# Shaping a minibinder against an IrrE N-terminal-like domain

The surface this binder covers is a patch of nonpolar side chains on the target's helices, rimmed by charged residues and adjoined by a loop at the end of the chain. It belongs to an IrrE N-terminal-like domain-containing protein from Bifidobacterium. Every structure and every change in binding described here comes from computation, not from measurement.

Target sequence: MGVLIEDRKFDGSQCGEYDPITRTAYIDPTMSMEQRACTLQHELIHAKHFDDGLRLLSREKEECLTRKETALALINPVDYMHAEDLYGGEPYAMAQELGITVSVLQDYRHWLHDNLTISS

Starting binder, 86 residues: MREEYREAARAVREALREYRRENPDLYSDSEFQEITQIAILVYLYMLRYRRRRRRSRLRPELYIEGDTLYVRFDDGEEFEFNLALR

Predicted complex (target, then binder):
């Protein structure tokens, strides 16, 4: 494991932060349970990228990859399909069903739409 | 439907793990995890599309040539999906 998790209140829009020097993920304790879980996964993915040596990517590309990998880690494709059957794609209902934020769901849907081109 | 999805996903995972054992250098762990989820979603969408057809089991053959994943169903219908990383 090797990553410490600490509470830190953030002002403004920031929800969390990863410090690679101390290997500490900081999570805002005032957020909802779903937001904290999603933020923690996001910061742990940054830690993985740092350990894997992906520092040569631009900050923008690394953040995009982190958002994708976070969504893929948090969303089970069986549960996604079931949620879609139940709610027909309505994002708030689906996110609530899956126990994640709408932002994470939309990152997953972006990935899905970019990668599921089916030809027969 | 949820249990049918779960069984289908398990079958896809097993097929892809077998494929990886035979081709161990094709993908990093991260790439394999992503490809696995893509393969599962492709199969589940096809299963949803065909769910009213009960004459045959919809279990795909999955194989990869170059950068393309092929999904072939037991009725001969085949789909292809480009796996090139972006």
């Amino acid at each position: 494991m090797g990553v410490l998790i600490e509470d830190r209140k953030f002002d403004g829009s920031q929800c969390g932060e990863y410090d690679p020097i101390t290997r500490t993920a900081y999570i805002d304790p005032t957020m909802s349970m779903e937001q904290r879980a999603c933020t923690l996964q996001h910061e742990l993915i940054h830690a993985k990228h740092f350990d894997d040596g992906l520092r040569l990517l631009s900050r923008e590309k690394e953040e995009c990859l982190t958002r994708k990998e976070t969504a893929l880690a948090l969303i089970n494709p069986v549960d996604y399909m079931h949620a879609e059957d139940l709610y027909g794609g309505e994002p708030y209902a689906m996110a609530q069903e899956l126990g994640i934020t709408v932002s994470v769901l939309q990152d997953y849907r972006h990935w899905l739409h970019d990668n599921l081109t089916i030809s027969s | 439907m949820r249990e049918e999805y779960r069984e289908a996903a398990r079958a896809v995972r097993e097929a892809l793990r077998e494929y990886r054992r035979e081709n161990p250098d094709l993908y990093s762990d991260s790439e394999f995890q992503e490809i696995t989820q893509i393969a599962i979603l492709v199969y589940l969408y096809m299963l949803r599309y065909r769910r009213r057809r009960r004459r045959s089991r919809l279990r795909p053959e999955l194989y990869i040539e170059g950068d393309t994943l092929y999904v072939r169903f037991d009725d001969g219908e085949e789909f292809e999906f480009n796996l090139a990383l972006r």

The binder lays its second helix across the patch, with its first helix alongside and its third strand against the target's loop. Each round makes one replacement in the binder, starting from the best design so far and compared with it.

## The second helix and third strand

Binder Gln37, in the second helix, touches target Pro77, Tyr108 and Trp111, and hydrogen-bonds to Tyr108 and the Leu72 backbone. What does Gln37His do?

It is predicted to be tolerated, without gain, so glutamine stays. Histidine loses the backbone bond but keeps the same neighbours and the Tyr108 bond, which may be enough.

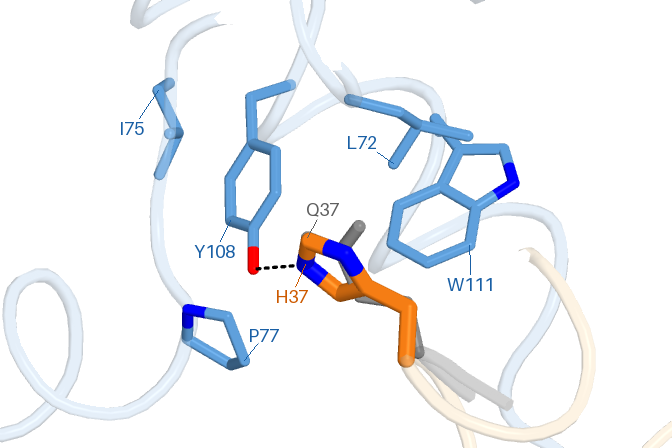
Gln37His, with the old side chain gray, the new one orange, and target Leu72, Pro77, Tyr108 and Trp111 blue. In every panel, a dashed line is a polar contact in that particular model; some don't hold up in repeat predictions, and the text doesn't count them.

Further along that helix, Leu44 rests against target Val78 and Met81. How does the larger Leu44Phe fare?

Computed binding goes down. The ring also reaches target Pro77, but binder Arg48 loses its contact and backbone hydrogen bond with target Met81, suggesting that the bulk disturbs the local fit.

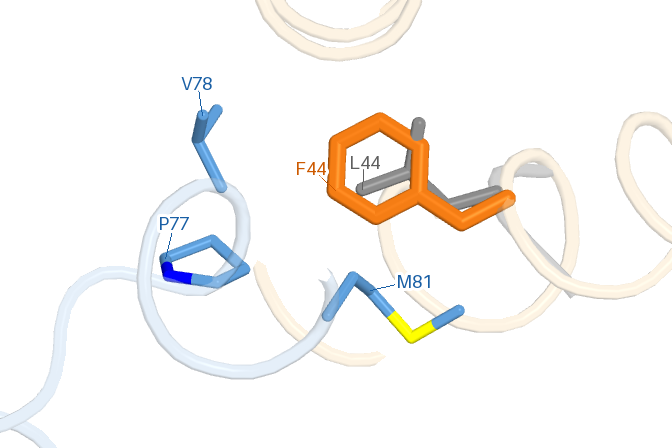
Leu44Phe beside target Pro77, Val78 and Met81.

In the binder's third strand, Phe79 lies against target Ile118 and Ser120. What follows from Phe79His?

The predicted effect is neutral, and phenylalanine stays. Histidine makes no lasting target contact, so the old contacts seem to contribute little.

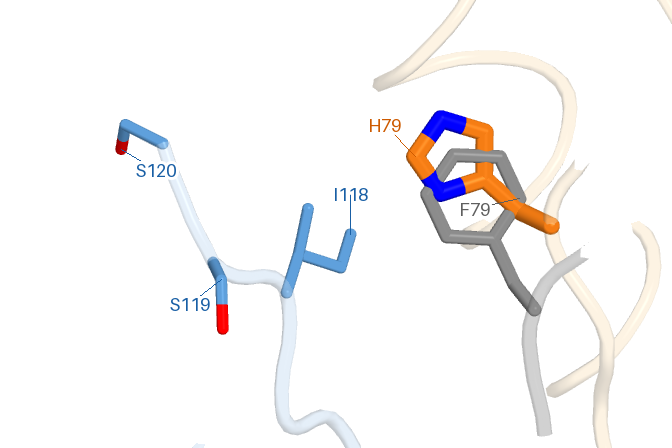
Phe79His near target Ile118, Ser119 and Ser120.

What if binder Leu44, against target Val78 and Met81, shrinks through Leu44Val?

This is predicted to be damaging. Valine reaches only Met81. Binder Arg2 also loses its salt bridge to target Asp79, and binder Glu34 and Gln37 lose their packing with target Trp111 and Tyr108, respectively. With larger and smaller residues both disfavoured, leucine's shape appears to suit this spot.

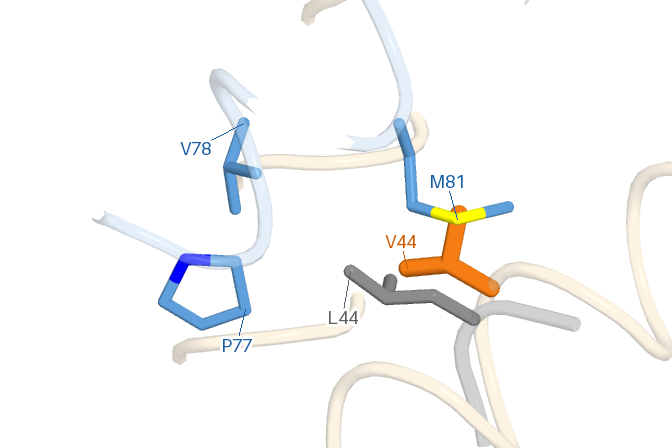
Leu44Val beside target Pro77, Val78 and Met81.

Phe79Tyr adds a hydroxyl to the binder ring that meets target Ile118 and Ser120. Does it matter?

Computed binding holds level, and the replacement is not kept. Tyrosine touches only Ile118, again suggesting an undemanding position.

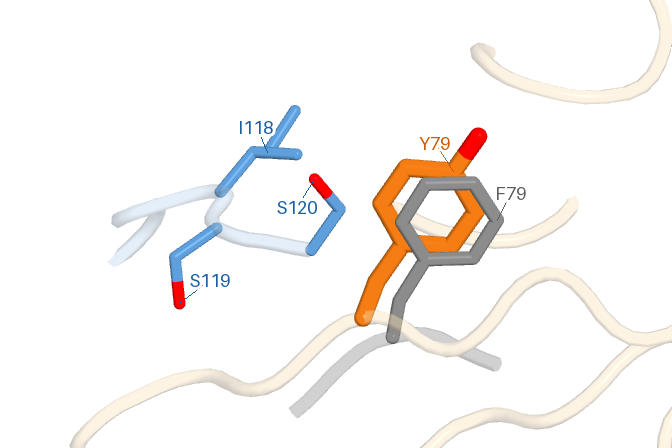
Phe79Tyr near target Ile118, Ser119 and Ser120.

Binder Ile38, in the second helix, contacts target Trp111 and Asn115. What comes of moving its side-chain branch with Ile38Leu?

Computed binding goes up, and this becomes the best design so far. Leucine has the same partners, so the contacts do not explain the gain. Its greater preference for helices may contribute.

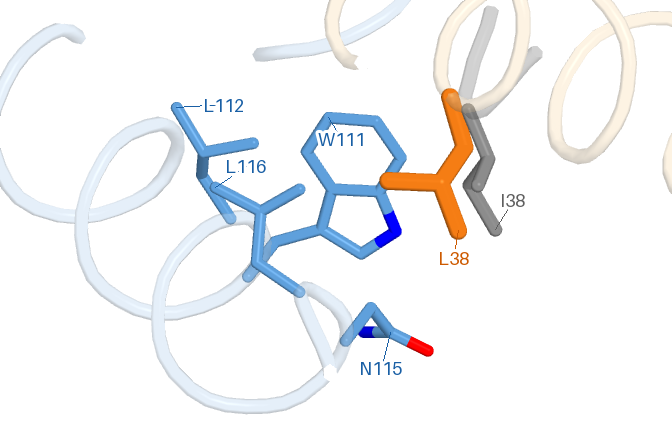
Ile38Leu with target Trp111, Leu112, Asn115 and Leu116.

## Polar groups along the second helix

With Leu38 in place, binder Gln37 still bonds to target Tyr108 and the Leu72 backbone, beside Pro77 and Trp111. How does Gln37His behave now?

Again the predicted effect is neutral, and glutamine remains. Histidine keeps the Tyr108 bond and trades the backbone bond for simple contact with Leu72. Binder Leu41 loses touch with target Tyr108 and Leu112, apparently at little cost.

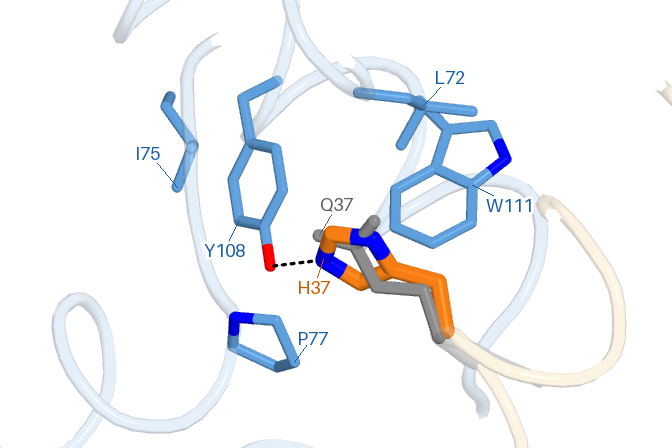
Gln37His among target Leu72, Pro77, Tyr108 and Trp111.

Binder Glu34 forms a salt bridge with target Lys68, touches Leu72 and hydrogen-bonds to Trp111. What happens with Glu34Tyr?

The predicted effect is strongly negative. Tyrosine keeps the Leu72 and Trp111 interactions and adds a hydrogen bond to target Asn115, but loses Lys68. The missing charge, the bulky ring or both could be responsible.

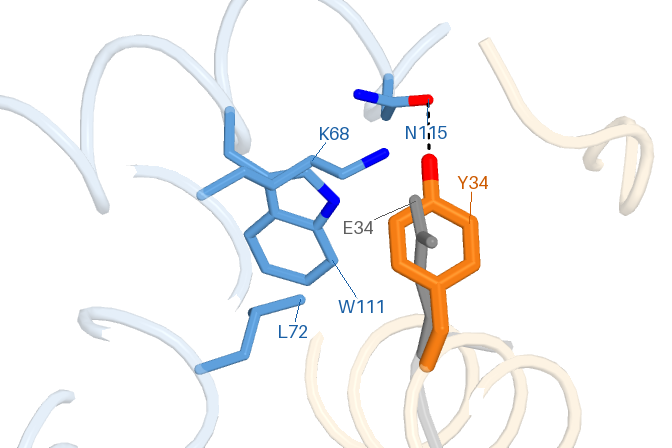
Glu34Tyr with target Lys68, Leu72, Trp111 and Asn115.

Binder Tyr45 spans target Met81, Leu112 and Leu116 and hydrogen-bonds to Glu84. Where does Tyr45Val leave the design?

Computed binding falls. Valine retains only Met81, and binder Arg48 loses its bond to that residue's backbone. Tyrosine probably suits a site that calls for both nonpolar reach and a polar tip.

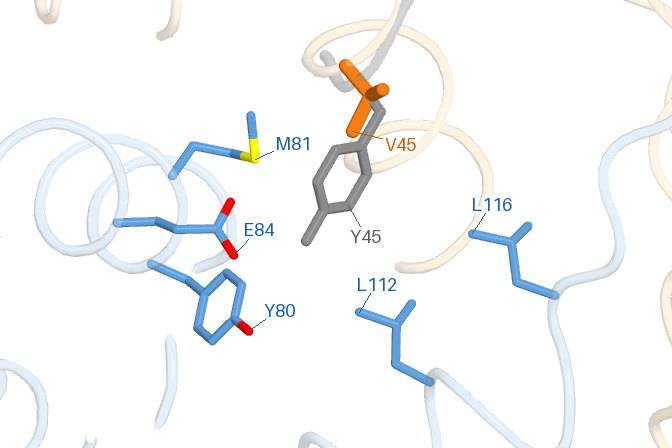
Tyr45Val with target Met81, Glu84, Leu112 and Leu116.

## The flanks of the interface

Arg6, in the binder's first helix, only grazes target Val78. What does an aromatic ring do here, in Arg6Phe?

It is predicted to be tolerated, but is not adopted. Phenylalanine stays just as marginal to Val78, probably too far away to bury much surface.

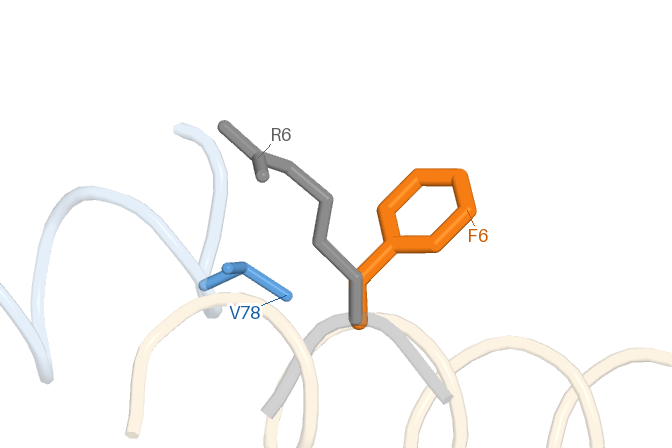
Arg6Phe near target Val78.

And if binder Arg6, at the fringe of target Val78, takes a flexible nonpolar chain through Arg6Met?

Computed binding scarcely moves, so arginine stays. Methionine also just brushes Val78, and binder Glu34 loses its packing against target Lys68 without evident penalty.

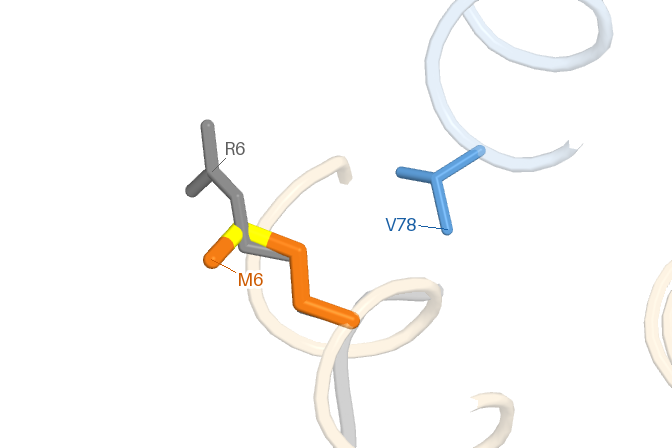
Arg6Met near target Val78.

Binder Phe81, in the third strand, starts out touching target Leu116 and Thr117, but has no persistent contact in the best design so far. What does Phe81Gln bring?

It is predicted to be advantageous, making Ile38Leu + Phe81Gln the best design so far. Glutamine hydrogen-bonds to the target backbone at Asn115, Thr117 and Ile118 and to the Thr117 side chain, while lying against Leu116 and Thr117. Binder Val42, Met46 and Phe79 all gain contact with target Ile118. The amide, which both donates and accepts hydrogen bonds, plausibly holds the loop where these nonpolar residues can reach it.

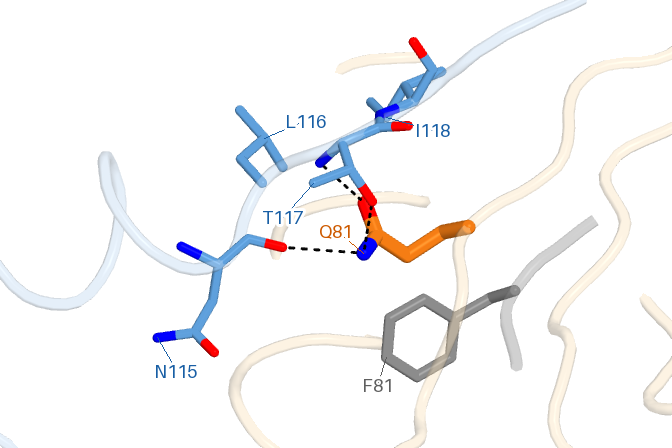
Phe81Gln with target Asn115, Leu116, Thr117 and Ile118.

## Around target Trp111

Binder Leu38 sits against target Trp111 and Asn115. How does the more polar Leu38His compare?

The predicted effect is negative. Histidine keeps both partners and adds a bond to the Asn115 backbone, but binder Val42 and Met46 lose target Ile118, and binder Phe79 loses target Ser120. The new bond may come at the expense of the loop's fit.

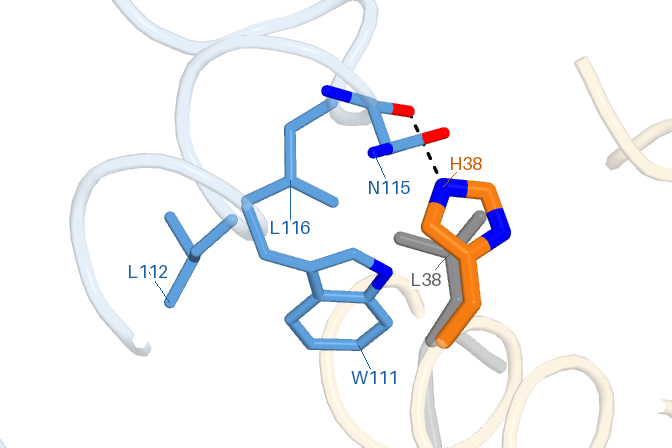
Leu38His with target Trp111, Leu112, Asn115 and Leu116.

Glu34Gln removes the charge but keeps the size of the binder residue that pairs with target Lys68 and meets Leu72 and Trp111. What is the result?

Computed binding is about unchanged, and glutamate stays. Glutamine loses the salt bridge but still touches Leu72 and bonds to Trp111. Tyrosine's large penalty therefore more likely reflects bulk or shape than lost charge.

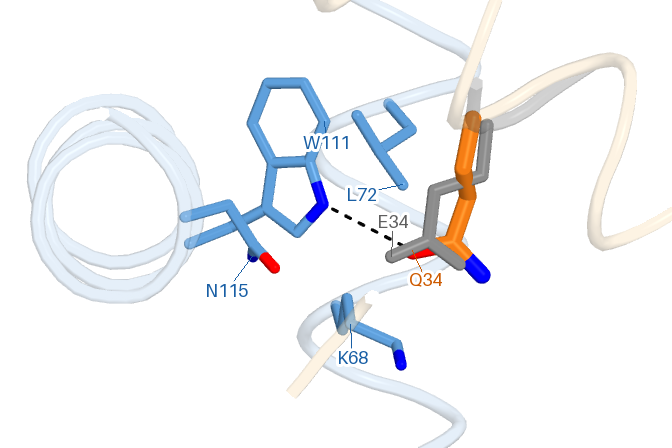
Glu34Gln with target Lys68, Leu72, Trp111 and Asn115.

Binder Leu41 nestles among target Pro77, Met81, Tyr108, Trp111 and Leu112. How does this central site respond to Leu41Ile?

The replacement is predicted to be tolerated, though it is not carried forward. Isoleucine keeps Pro77, Met81 and Leu112, so contact with the aromatic residues seems dispensable here.

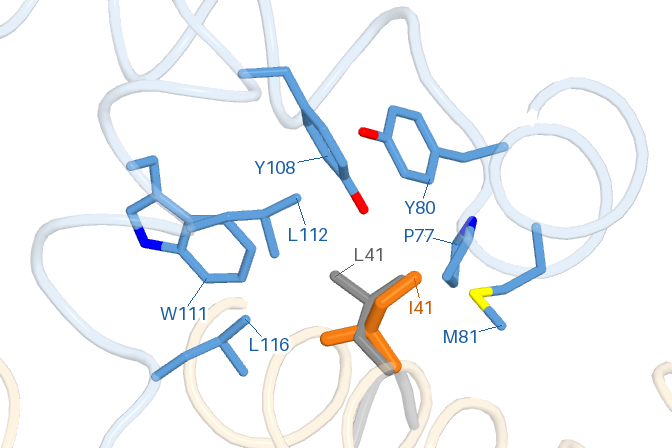
Leu41Ile among target Pro77, Met81, Tyr108, Trp111 and Leu112.

## From target Val78 across to the loop

Binder Arg6 still only skims target Val78. What does Arg6Phe do with binder Gln81 present?

The predicted effect is again neutral, and arginine remains. The ring hardly reaches Val78, consistent with a position outside the working interface.

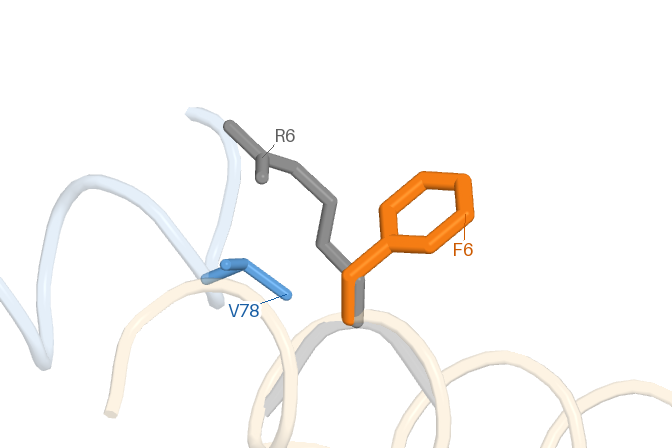
Arg6Phe beside target Val78.

Its binder neighbour Tyr5 covers target Val78, Met81 and Asp85 and hydrogen-bonds to Asp85. What follows from Tyr5Asn?

Computed binding stays about level, and tyrosine is retained. Asparagine only grazes Val78 and Met81, and binder Leu41 and Arg48 also lose interactions with target Met81. Gains elsewhere, including a hydrogen bond from binder Ser30 to target Glu69, may compensate.

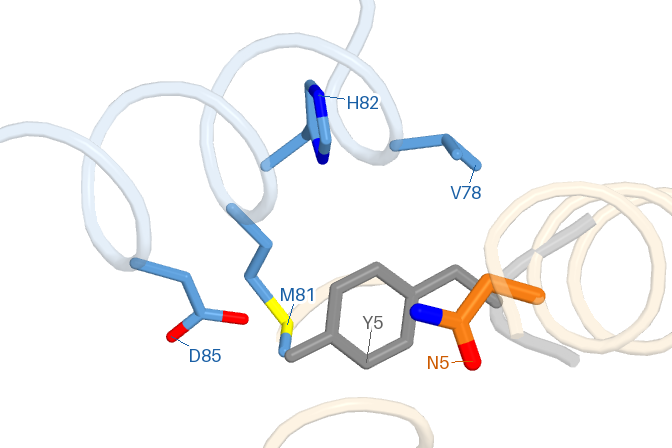
Tyr5Asn with target Val78, Met81, His82 and Asp85.

Leu41Val shortens the binder side chain that touches target Pro77, Met81, Tyr108, Trp111 and Leu112. How does the design fare?

The change is predicted to be tolerated, and leucine stays. Valine reaches only Leu112, so the contacts do not explain why it costs so little.

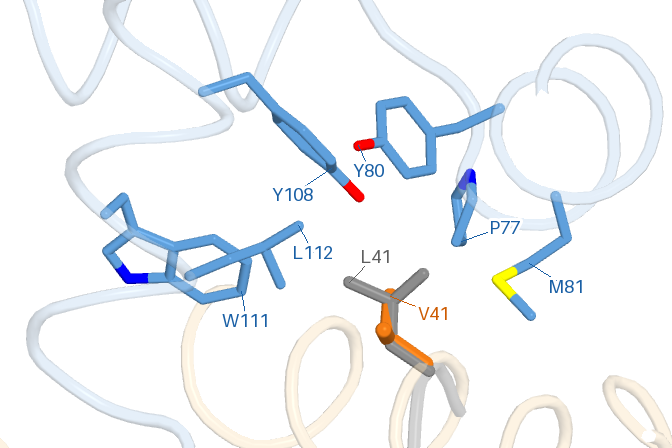
Leu41Val among target Pro77, Met81, Tyr108, Trp111 and Leu112.

Binder Gln81 bonds to target Asn115, Thr117 and Ile118 and touches Leu116. What does a shorter polar residue do, in Gln81Thr?

Computed binding goes down. Threonine keeps only the bond to the Thr117 backbone, although binder Leu38 and Val42 gain contact with target Leu116. Polarity alone seems insufficient without glutamine's reach and amide.

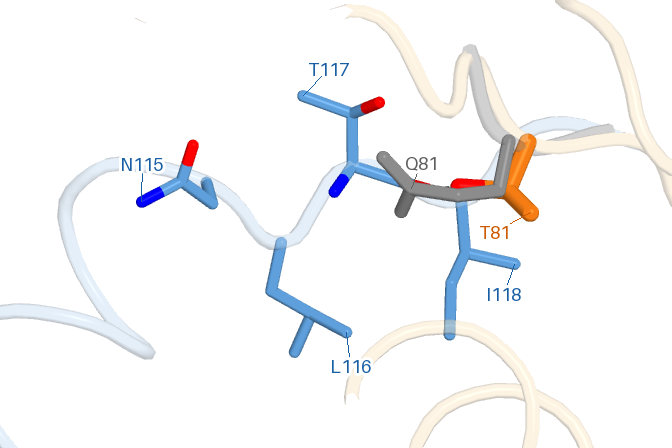
Gln81Thr with target Asn115, Leu116, Thr117 and Ile118.

## The whole interface

The best design overall is Ile38Leu + Phe81Gln. Its predicted binding is far better than that of the starting binder, and its interface is modelled with confidence.

Final binder: MREEYREAARAVREALREYRRENPDLYSDSEFQEITQLAILVYLYMLRYRRRRRRSRLRPELYIEGDTLYVRFDDGEEFEQNLALR

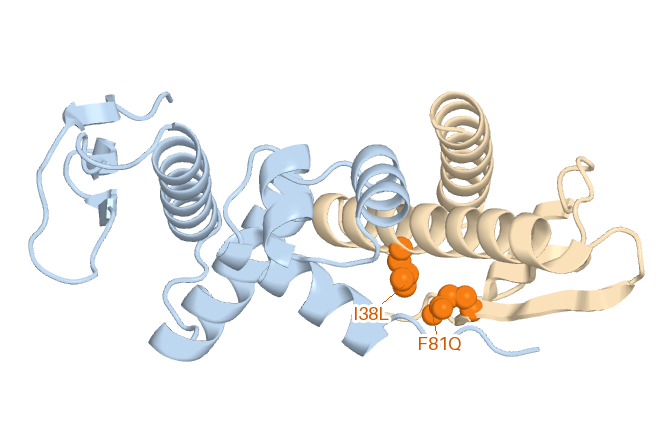
The final complex, with the target pale blue, the binder pale orange, and binder Leu38 and Gln81 as orange spheres.

The predictions favor a binder helix with well-fitted nonpolar side chains: leucine at 38 against target Trp111 and Asn115, leucine at 44 against target Val78 and Met81, and tyrosine at 45 reaching from the nonpolar patch to target Glu84. For the target's loop, they favor glutamine at binder position 81, long enough to hydrogen-bond along the backbone. Binder position 34 accepts glutamate or glutamine, and positions 5, 6, 37, 41 and 79 tolerate the replacements tried, each made singly.

The choices to avoid in the binder, by these predictions, are tyrosine at 34 above all, along with histidine at 38, phenylalanine or valine at 44, valine at 45, and phenylalanine or threonine at 81.